User: The target is a nuclear transport factor 2 family protein from Leptospira.

Target sequence: MSAYKQIIETYLNLLSDFVIEREKFETILHSEIEQTEYPNALTKAIIVSDFEKLMLRMPAGKNLLKKQSFRVTGYIEKENTAIVEADWEAIVKSDLGPFKTDQVLKAYFCMIFEFKENKIFRQKNYDCFEPFV

Starting nanobody, numbered sequentially: QLQLVESGGGLVQAGGSMRLSCAASGTYNILTMGWHRQAPGKQRELVARIVLGFPDYDDSVKGRFTISRDNTKNTVYLQMNSLKVEDTAVYYCAASEIISPLDPDDALYYWGQGTQVTVSS

Predicted structure:
Amino acid sequence: MSAYKQIIETYLNLLSDFVIEREKFETILHSEIEQTEYPNALTKAIIVSDFEKLMLRMPAGKNLLKKQSFRVTGYIEKENTAIVEADWEAIVKSDLGPFKTDQVLKAYFCMIFEFKENKIFRQKNYDCFEPFV
Amino acid sequence: QLQLVESGGGLVQAGGSMRLSCAASGTYNILTMGWHRQAPGKQRELVARIVLGFPDYDDSVKGRFTISRDNTKNTVYLQMNSLKVEDTAVYYCAASEIISPLDPDDALYYWGQGTQVTVSS
Repeated sequence: MSAYKQIIETYLNLLSDFVIEREKFETILHSEIEQTEYPNALTKAIIVSDFEKLMLRMPAGKNLLKKQSFRVTGYIEKENTAIVEADWEAIVKSDLGPFKTDQVLKAYFCMIFEFKENKIFRQKNYDCFEPFV
Repeated sequence: QLQLVESGGGLVQAGGSMRLSCAASGTYNILTMGWHRQAPGKQRELVARIVLGFPDYDDSVKGRFTISRDNTKNTVYLQMNSLKVEDTAVYYCAASEIISPLDPDDALYYWGQGTQVTVSS
């Protein structure tokens, strides 16, 4: 397994475990990271987050979900770039907006990672959610 | 930085109606907006929230209050009908760039300065 793939799988495991400790992310995320999320069923506009904003957003997962998981279904790597396809599944924690307690959510993610100094330096997310309403 | 500007509060007789509005400044991706209230000597409580266009209400206001949102203006409204003396409180607008239950301790929320609603008998 390549070093980049190991870093990405570590990152996805931190998300699945609802880790919020900054120190855990500092080993795999570059201090100058930019993550871009493109519009989807949950996000109405492009969202760009730096390291500080990512850390502020981390608690939201545990507040909204009982459980989430990523299953990597595709992987392509060239030079300092990796493309990951993953199936995402989650279980809703409580009634909120269109979501009901124990509702299963599913999505298909394409994530493009760029590495610098063996850390994630840029990330682009294309998240295709199954209908949930 | 996101700023929330509330308007529409004041004095109203019991049984009357009032509409609050709250406008978010700038161009922001706001996914959750809502209203809290705080009566004298009481803790701040959720009144209503709108998440991805779906409203949710505290039981004490269901059927009397209606939350709505104009996404083109990033403005949320609270239509308050059949007002009771116990609805007297400072009403605070809240907004978040994420899907959120709007718990008062969450650091990602933006809060307005509050507007007084007084319901007289």

Model: All structures and binding effects here are computed estimates that await experimental confirmation.

User: The binder's CDR3 loop rests Ile99 on target Leu42, Leu64, Leu96 and Phe99, while its Asp106 grazes target Asn63. With phenylalanine in place of Ile99 and tyrosine in place of Asp106, would binding get stronger?

Model: No, it is predicted to weaken, so the starting design remains the baseline. No reliable binding pose emerges, leaving the cause unclear.

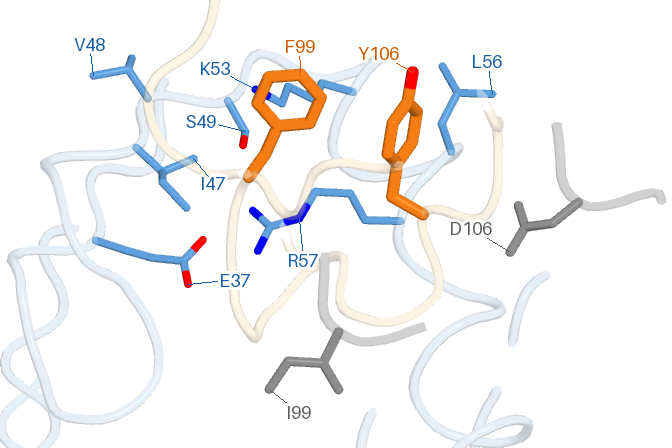
Binder Phe99 and Tyr106 overlaid on the baseline pose near target Lys53, Leu56 and Arg57, with old side chains gray, new ones orange and target residues blue. Only one of the repeated predictions is pictured each time, with dashes for its possible hydrogen bonds; only those that persist from model to model count as bonds in the text.

User: Binder Ser96 has no stable contact, and Ser100 just brushes target Leu96. With arginine in place of Ser96 and glycine in place of Ser100, does it bind more or less avidly?

Model: Far less avidly, the predictions suggest, and its placement is uncertain. A bulky charge or a flexible glycine could unsettle CDR3.

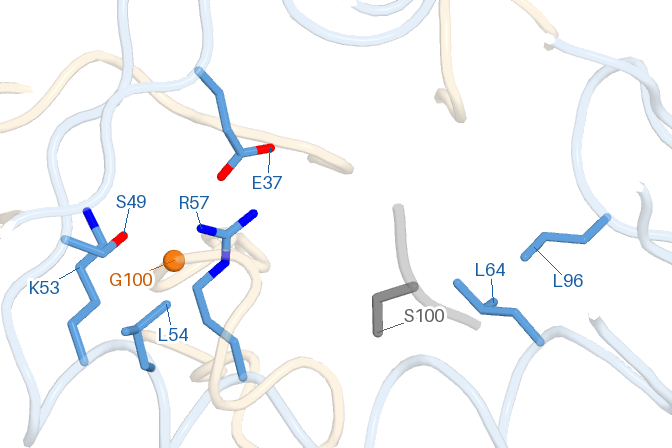
Glycine in place of Ser100, overlaid on the baseline pose with target Leu64 and Leu96.

User: Binder Asn29, in CDR1, lies against target Ala45 and Ile47. Is glutamine in place of Asn29, with arginine in place of Ile99 on its hydrophobic patch, a downgrade?

Model: Yes, a large predicted downgrade, with no trustworthy pose. Burying arginine's charge among nonpolar side chains is plausibly costly, though glutamine may contribute.

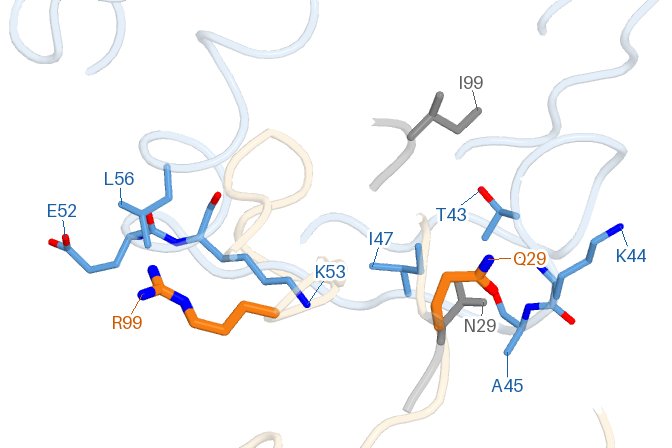
Binder mutations Gln29 and Arg99, overlaid on the baseline pose with target Ala45, Ile47 and Lys53.

User: Binder Tyr28 makes no lasting contact, while Phe54 in CDR2 sits on target Gly97 and Pro98. Estimate whether aspartate in place of Tyr28 and tyrosine in place of Phe54 improve, impair or maintain binding.

Model: They are predicted to improve it, and both enter the baseline. Tyr54 keeps the same ring contacts, and Asp28 skims target Lys44 and Ala45. Binder Asn29 now meets target Thr43 and hydrogen-bonds to the target's Lys44 backbone, though binder Leu52 leaves target Leu42. CDR1 may be better seated.

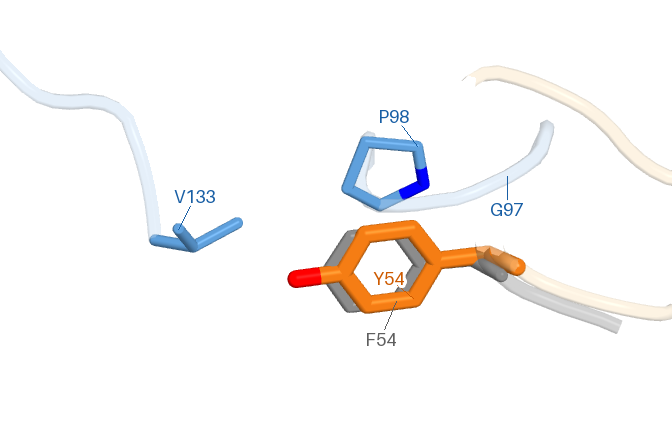
Tyrosine in place of Phe54, with target Gly97, Pro98 and Val133.

User: Binder Leu31 touches target Leu42, and Ser100 still brushes target Leu96. Rank lysine in place of Leu31 plus isoleucine in place of Ser100 against the baseline.

Model: The candidate is predicted to bind more strongly and becomes the baseline. Lys31 hydrogen-bonds to the target's Leu42 backbone and Thr43, taking over the Thr43 packing from binder Asn29. Ile100 settles against target Asn63. These gains seem to outweigh putting lysine near the like charge of target Arg57.

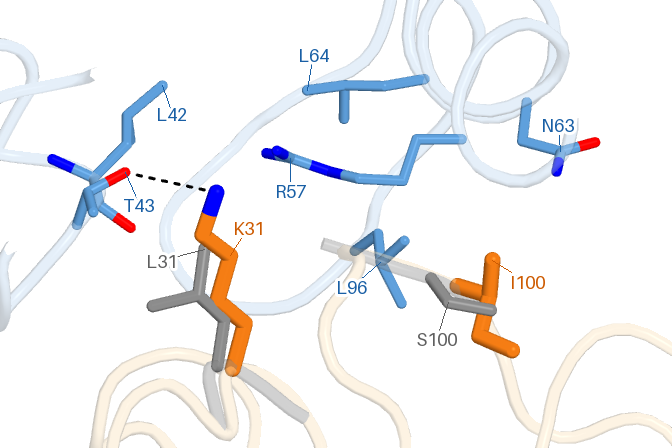
Binder mutations Lys31 and Ile100, with target Leu42, Thr43, Arg57 and Asn63.

User: Binder Val51 contacts target Leu96 and Gly97, and Tyr54 covers target Gly97 and Pro98. With leucine in place of Val51 and proline in place of Tyr54, would binding get stronger?

Model: No, it is expected to weaken sharply, and no dependable pose is found. Proline removes the aromatic ring and may distort CDR2, while leucine may crowd the target's loop.

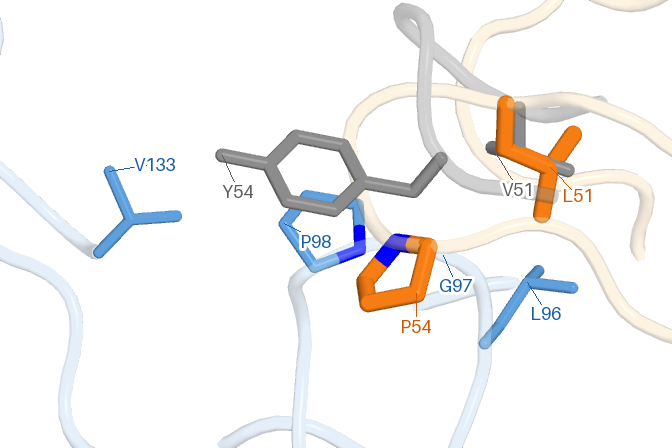
Binder mutations Leu51 and Pro54, overlaid on the baseline pose with target Leu96, Gly97 and Pro98.

User: Binder Ile98 touches target Ala60, and Tyr109 has no consistent partner. With valine in place of each, does it bind more or less avidly?

Model: More avidly, by prediction, so both valines are kept. Their own contacts are unchanged and do not explain the gain. Elsewhere, binder Leu52 trades target Pro98 for Leu42, binder Leu108 gains target Leu56, and binder Lys31 is no longer close to target Arg57, so the benefit may be indirect.

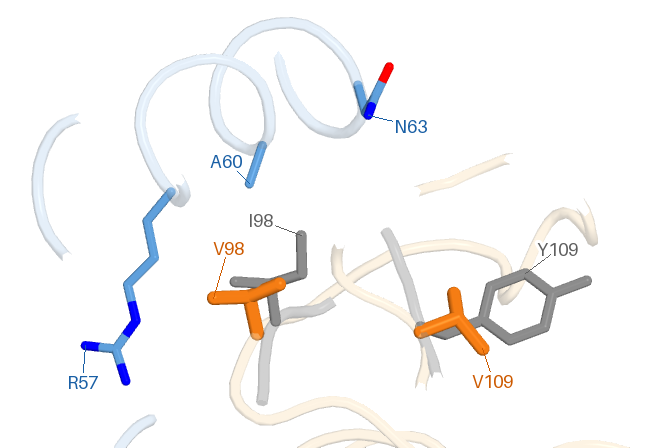
Binder mutations Val98 and Val109, with target Arg57, Ala60 and Asn63.

User: Binder Asp28 grazes target Ala45, and Ile99 retains its hydrophobic partners. Is serine in place of Asp28, with leucine in place of Ile99, a downgrade?

Model: Yes, a predicted downgrade. Ser28 still grazes target Ala45, but binder Leu99 and Pro101 both lose target Leu96, and binder Lys31 again approaches target Arg57. That repulsion or the lost negative charge may matter, despite a new hydrogen bond from binder Asn29 to the target's Ala45 backbone.

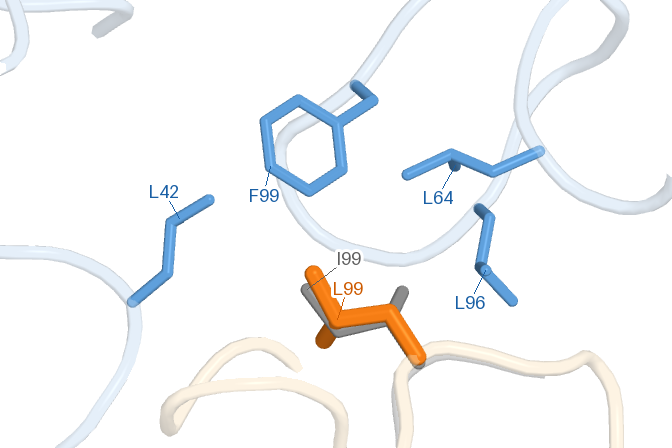
Leucine in place of Ile99, with target Leu42, Leu64, Leu96 and Phe99.

User: Binder Val98 rests on target Ala60, with Ile99 on the hydrophobic patch. Estimate the effect of tyrosine in place of Val98 and phenylalanine in place of Ile99.

Model: Modelled binding is about maintained, so the baseline stands. Tyr98 adds target Arg57, and binder Leu52 gains target Pro98 and Phe132. However, binder Phe99 and Pro101 miss target Leu96, Lys31 loses its hydrogen bond to target Thr43, and Leu108 leaves target Leu56. Gains and losses may cancel.

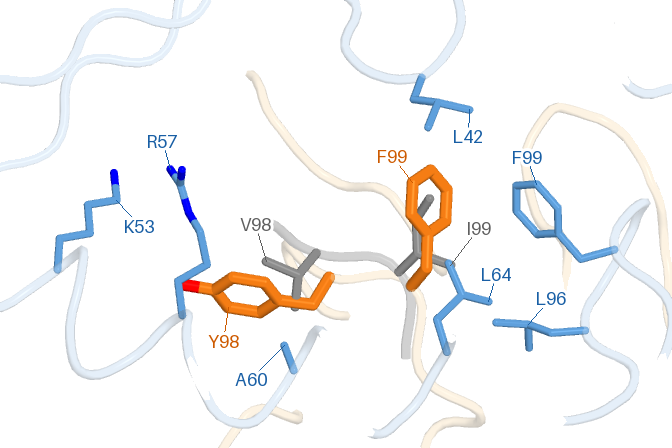
Binder mutations Tyr98 and Phe99, with target Leu42, Arg57, Ala60 and Leu64.

User: Binder Asn29 touches target Ile47, and Tyr54 now spans target Gly97, Pro98 and Val133. Which binds more strongly, the baseline or phenylalanine in place of Asn29 plus isoleucine in place of Tyr54?

Model: The baseline, according to the predictions. Phe29 finds no additional partner, Ile54 misses target Val133, and binder Val51 loses target Gly97. A flat ring at 54 may cover this loop better than a short, branched chain.

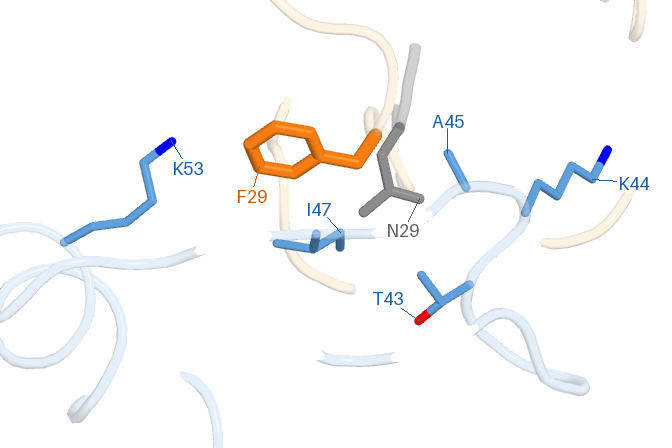
Phenylalanine in place of Asn29, with target Thr43, Ala45 and Ile47.

User: Binder Val51 lies along target Leu96 through Pro98, and Leu108 against target Leu56 and Arg57. With methionine in place of Val51 and glutamine in place of Leu108, would binding get stronger?

Model: No, computed binding weakens. Met51 keeps the same partners, but Gln108 only skims the target's helix, and binder Ile99 loses target Leu96. A polar amide probably suits target Leu56 less well than leucine does.

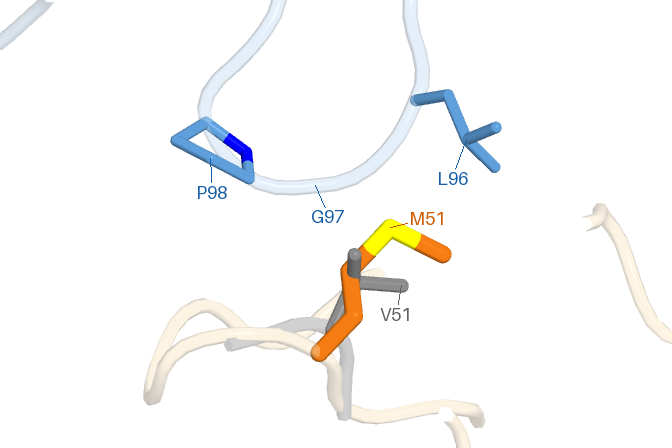
Methionine in place of Val51, with target Leu96, Gly97 and Pro98.

User: Binder Leu52 nestles against target Leu42 and Phe99, with Leu108 on that same helix. With tryptophan in place of Leu52 and glutamate in place of Leu108, is binding more or less avid?

Model: Much less avid in the predictions, with no convincing pose. Tryptophan may be too large for the space, and glutamate puts a charge where leucine supplies nonpolar packing.

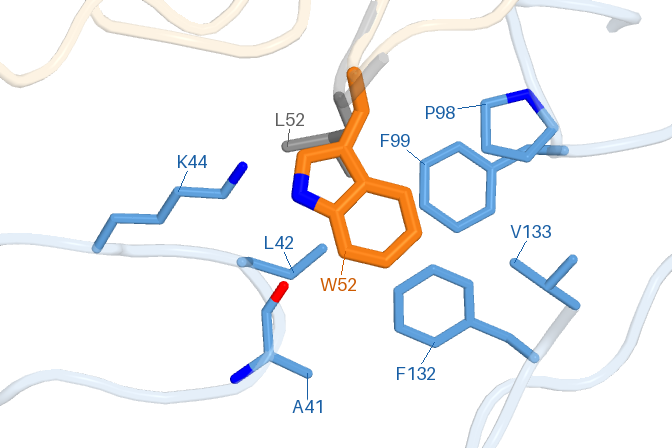
Tryptophan in place of Leu52, with target Leu42, Pro98, Phe99 and Phe132.

User: Binder Pro55 has no regular target contact, while Ile99 meets target Leu42, Leu64, Leu96 and Phe99. Is alanine in place of Pro55, with phenylalanine in place of Ile99, a downgrade?

Model: No, a predicted upgrade, and both are carried forward. The new ring contacts target Leu42, Leu64 and Phe99. It and binder Pro101 give up target Leu96, while binder Leu52 gains target Pro98 and Phe132. Removing proline may relax CDR2, but these same shifts appear in the Tyr98 candidate without a net gain. Phenylalanine's value seems to depend on the surrounding mutations.

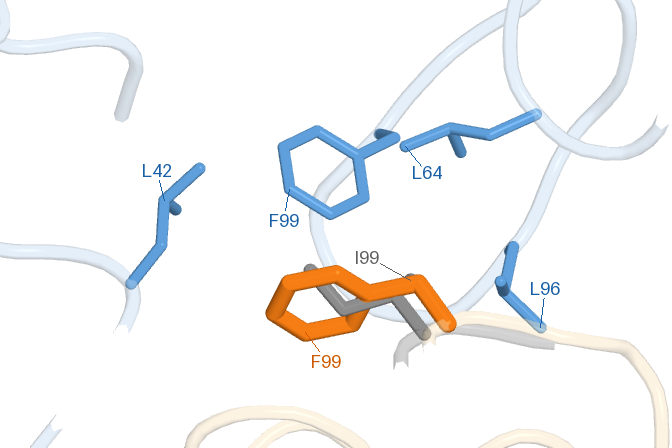
Phenylalanine in place of Ile99, with target Leu42, Leu64, Leu96 and Phe99.

User: Binder Phe99 now occupies that patch, and Leu108 touches target Leu56. Estimate the effect of methionine in place of Phe99 and proline in place of Leu108.

Model: They are predicted to impair binding severely. Pro108 still touches target Leu56, but Met99 loses target Leu64 and binder Tyr54 loses target Val133. Methionine may fill the patch poorly, and proline may strain CDR3.

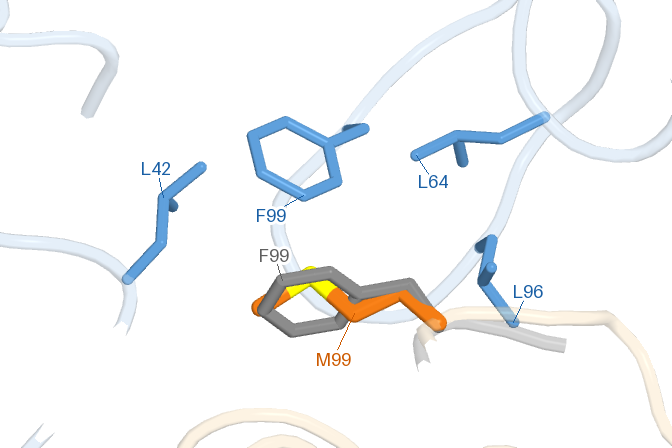
Methionine in place of binder Phe99, with target Leu42, Leu64 and Phe99.

User: Binder Leu52 contacts target Leu42, Pro98, Phe99 and Phe132, with Leu108 still on target Leu56. Rank isoleucine in place of Leu52 plus proline in place of Leu108 against the baseline.

Model: The baseline is predicted to bind far more strongly. Pro108 keeps its contact, but Ile52 misses target Leu42, and binder Asp56 loses its hydrogen bond to the target's Gly97 backbone. Proline at 108 is common to two large losses, making it a suspect, though neither isolates it.

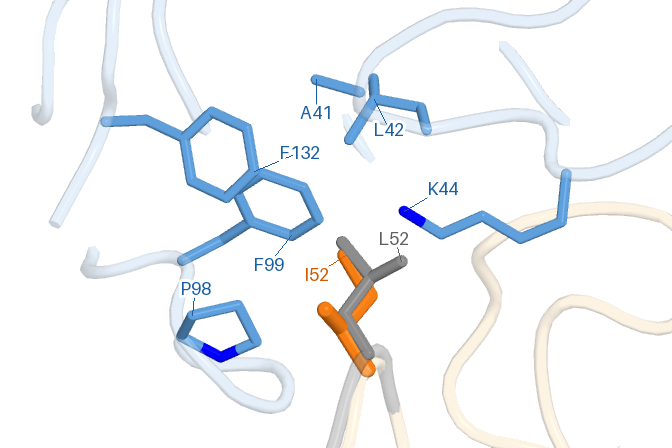
Isoleucine in place of Leu52, with target Leu42, Pro98, Phe99 and Phe132.

User: Binder Val51 follows target Leu96 through Pro98, and binder Phe99 fills the hydrophobic patch. With methionine in place of Val51 and valine in place of Phe99, would binding get stronger?

Model: No, predicted binding falls steeply. Val99 misses target Leu42, and Met51 exchanges target Gly97 and Pro98 for target Phe99. Binder Glu97 also loses its salt bridge to target Arg57, and Ile100 leaves target Asn63. Lengthening one side chain while shortening the other may shift the whole fit.

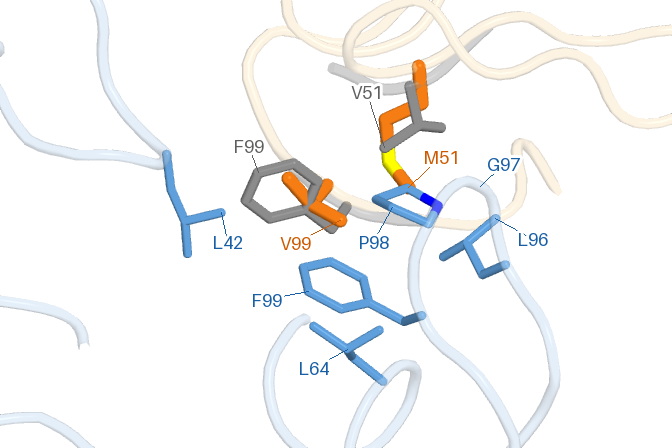
Binder mutations Met51 and Val99, with target Leu42, Leu64, Leu96 and Phe99.

User: Binder Asn29 touches target Ile47, and Asp56 hydrogen-bonds to the target's Gly97 backbone. With tyrosine in place of Asn29 and tryptophan in place of Asp56, is binding more or less avid?

Model: Apparently neither; modelled binding looks about unchanged, and the baseline stays. Tyr29 spreads over target Thr43, Lys44, Ala45 and Ile47, and binder Asp28 hydrogen-bonds to the target's Val48 backbone. Trp56 forfeits aspartate's hydrogen bond and finds no stable partner, perhaps offsetting those gains.

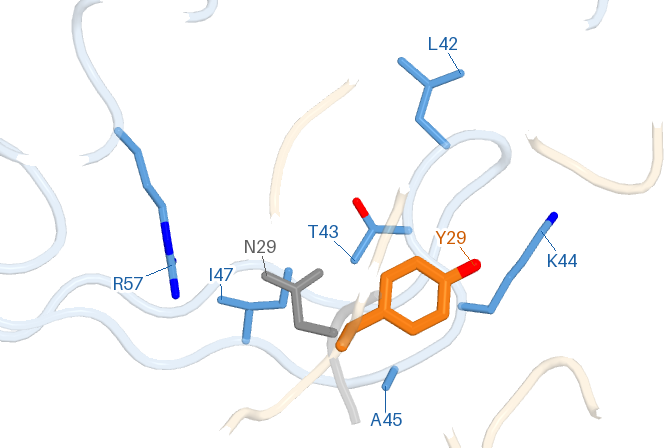
Tyrosine in place of Asn29, with target Thr43, Lys44, Ala45 and Ile47.

User: Binder Val51 and Tyr54 together cover target Leu96 through Pro98 and Val133. Is tyrosine in place of Val51, with phenylalanine in place of Tyr54, a downgrade?

Model: Yes, a large predicted downgrade, without a credible pose. Phenylalanine at 54 fits in the starting design, so crowding by Tyr51 is the likelier cause.

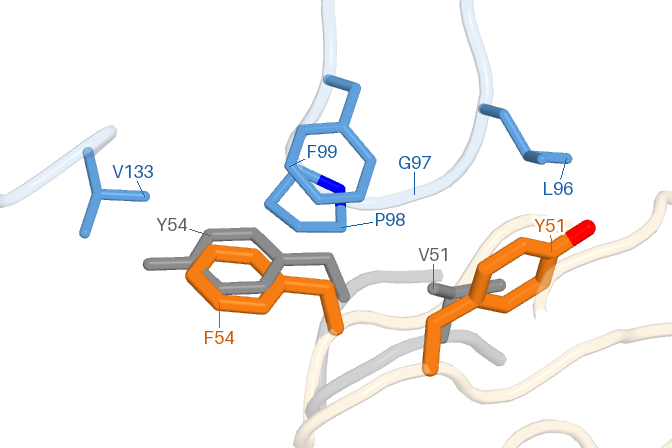
Binder mutations Tyr51 and Phe54, with target Leu96, Gly97, Pro98 and Val133.

User: Which design is best overall, and what does this target want?

Model: The best is the baseline that gains Ala55 and Phe99, on top of Asp28, Lys31, Tyr54, Val98, Ile100 and Val109. It is predicted to bind far better than the start, with a confidently modelled interface.

Final sequence: QLQLVESGGGLVQAGGSMRLSCAASGTDNIKTMGWHRQAPGKQRELVARIVLGYADYDDSVKGRFTISRDNTKNTVYLQMNSLKVEDTAVYYCAASEVFIPLDPDDALVYWGQGTQVTVSS

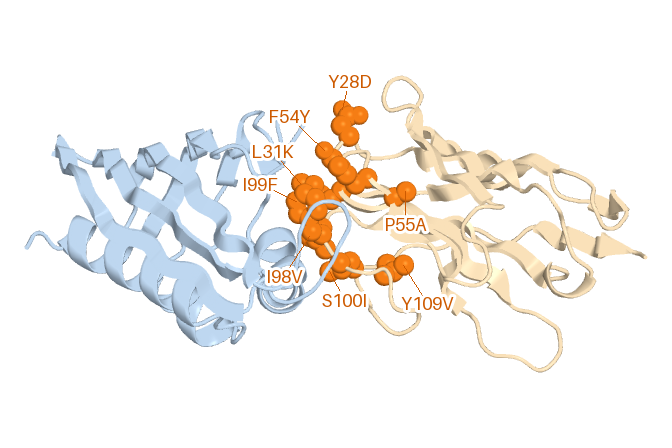
The final complex, with the target pale blue, the binder pale orange and side chains that differ from the start as orange spheres.

The predictions favor a closely fitted hydrophobic core. Binder position 99 suits phenylalanine or isoleucine against target Leu42, Leu64 and Phe99. In CDR2, a compact Val51, Leu52 and an aromatic Tyr54 cover the target's loop from Leu96 to Phe99 and reach its Phe132 and Val133. Nonpolar binder Val98, Ile100 and Leu108 meet the target's helical Ala60, Asn63 and Leu56, respectively.

Around that core, the favored design keeps polar side chains: binder Lys31 against target Thr43, Asp56 bonded to the target's Gly97 backbone, and Glu97 paired with target Arg57.

The predictions disfavor candidates with larger residues at binder position 51, tryptophan or isoleucine at 52, nonaromatic residues at 54, arginine, leucine, methionine or valine at 99, and polar residues or proline at 108. Because the mutations come in pairs, each of these preferences remains an inference.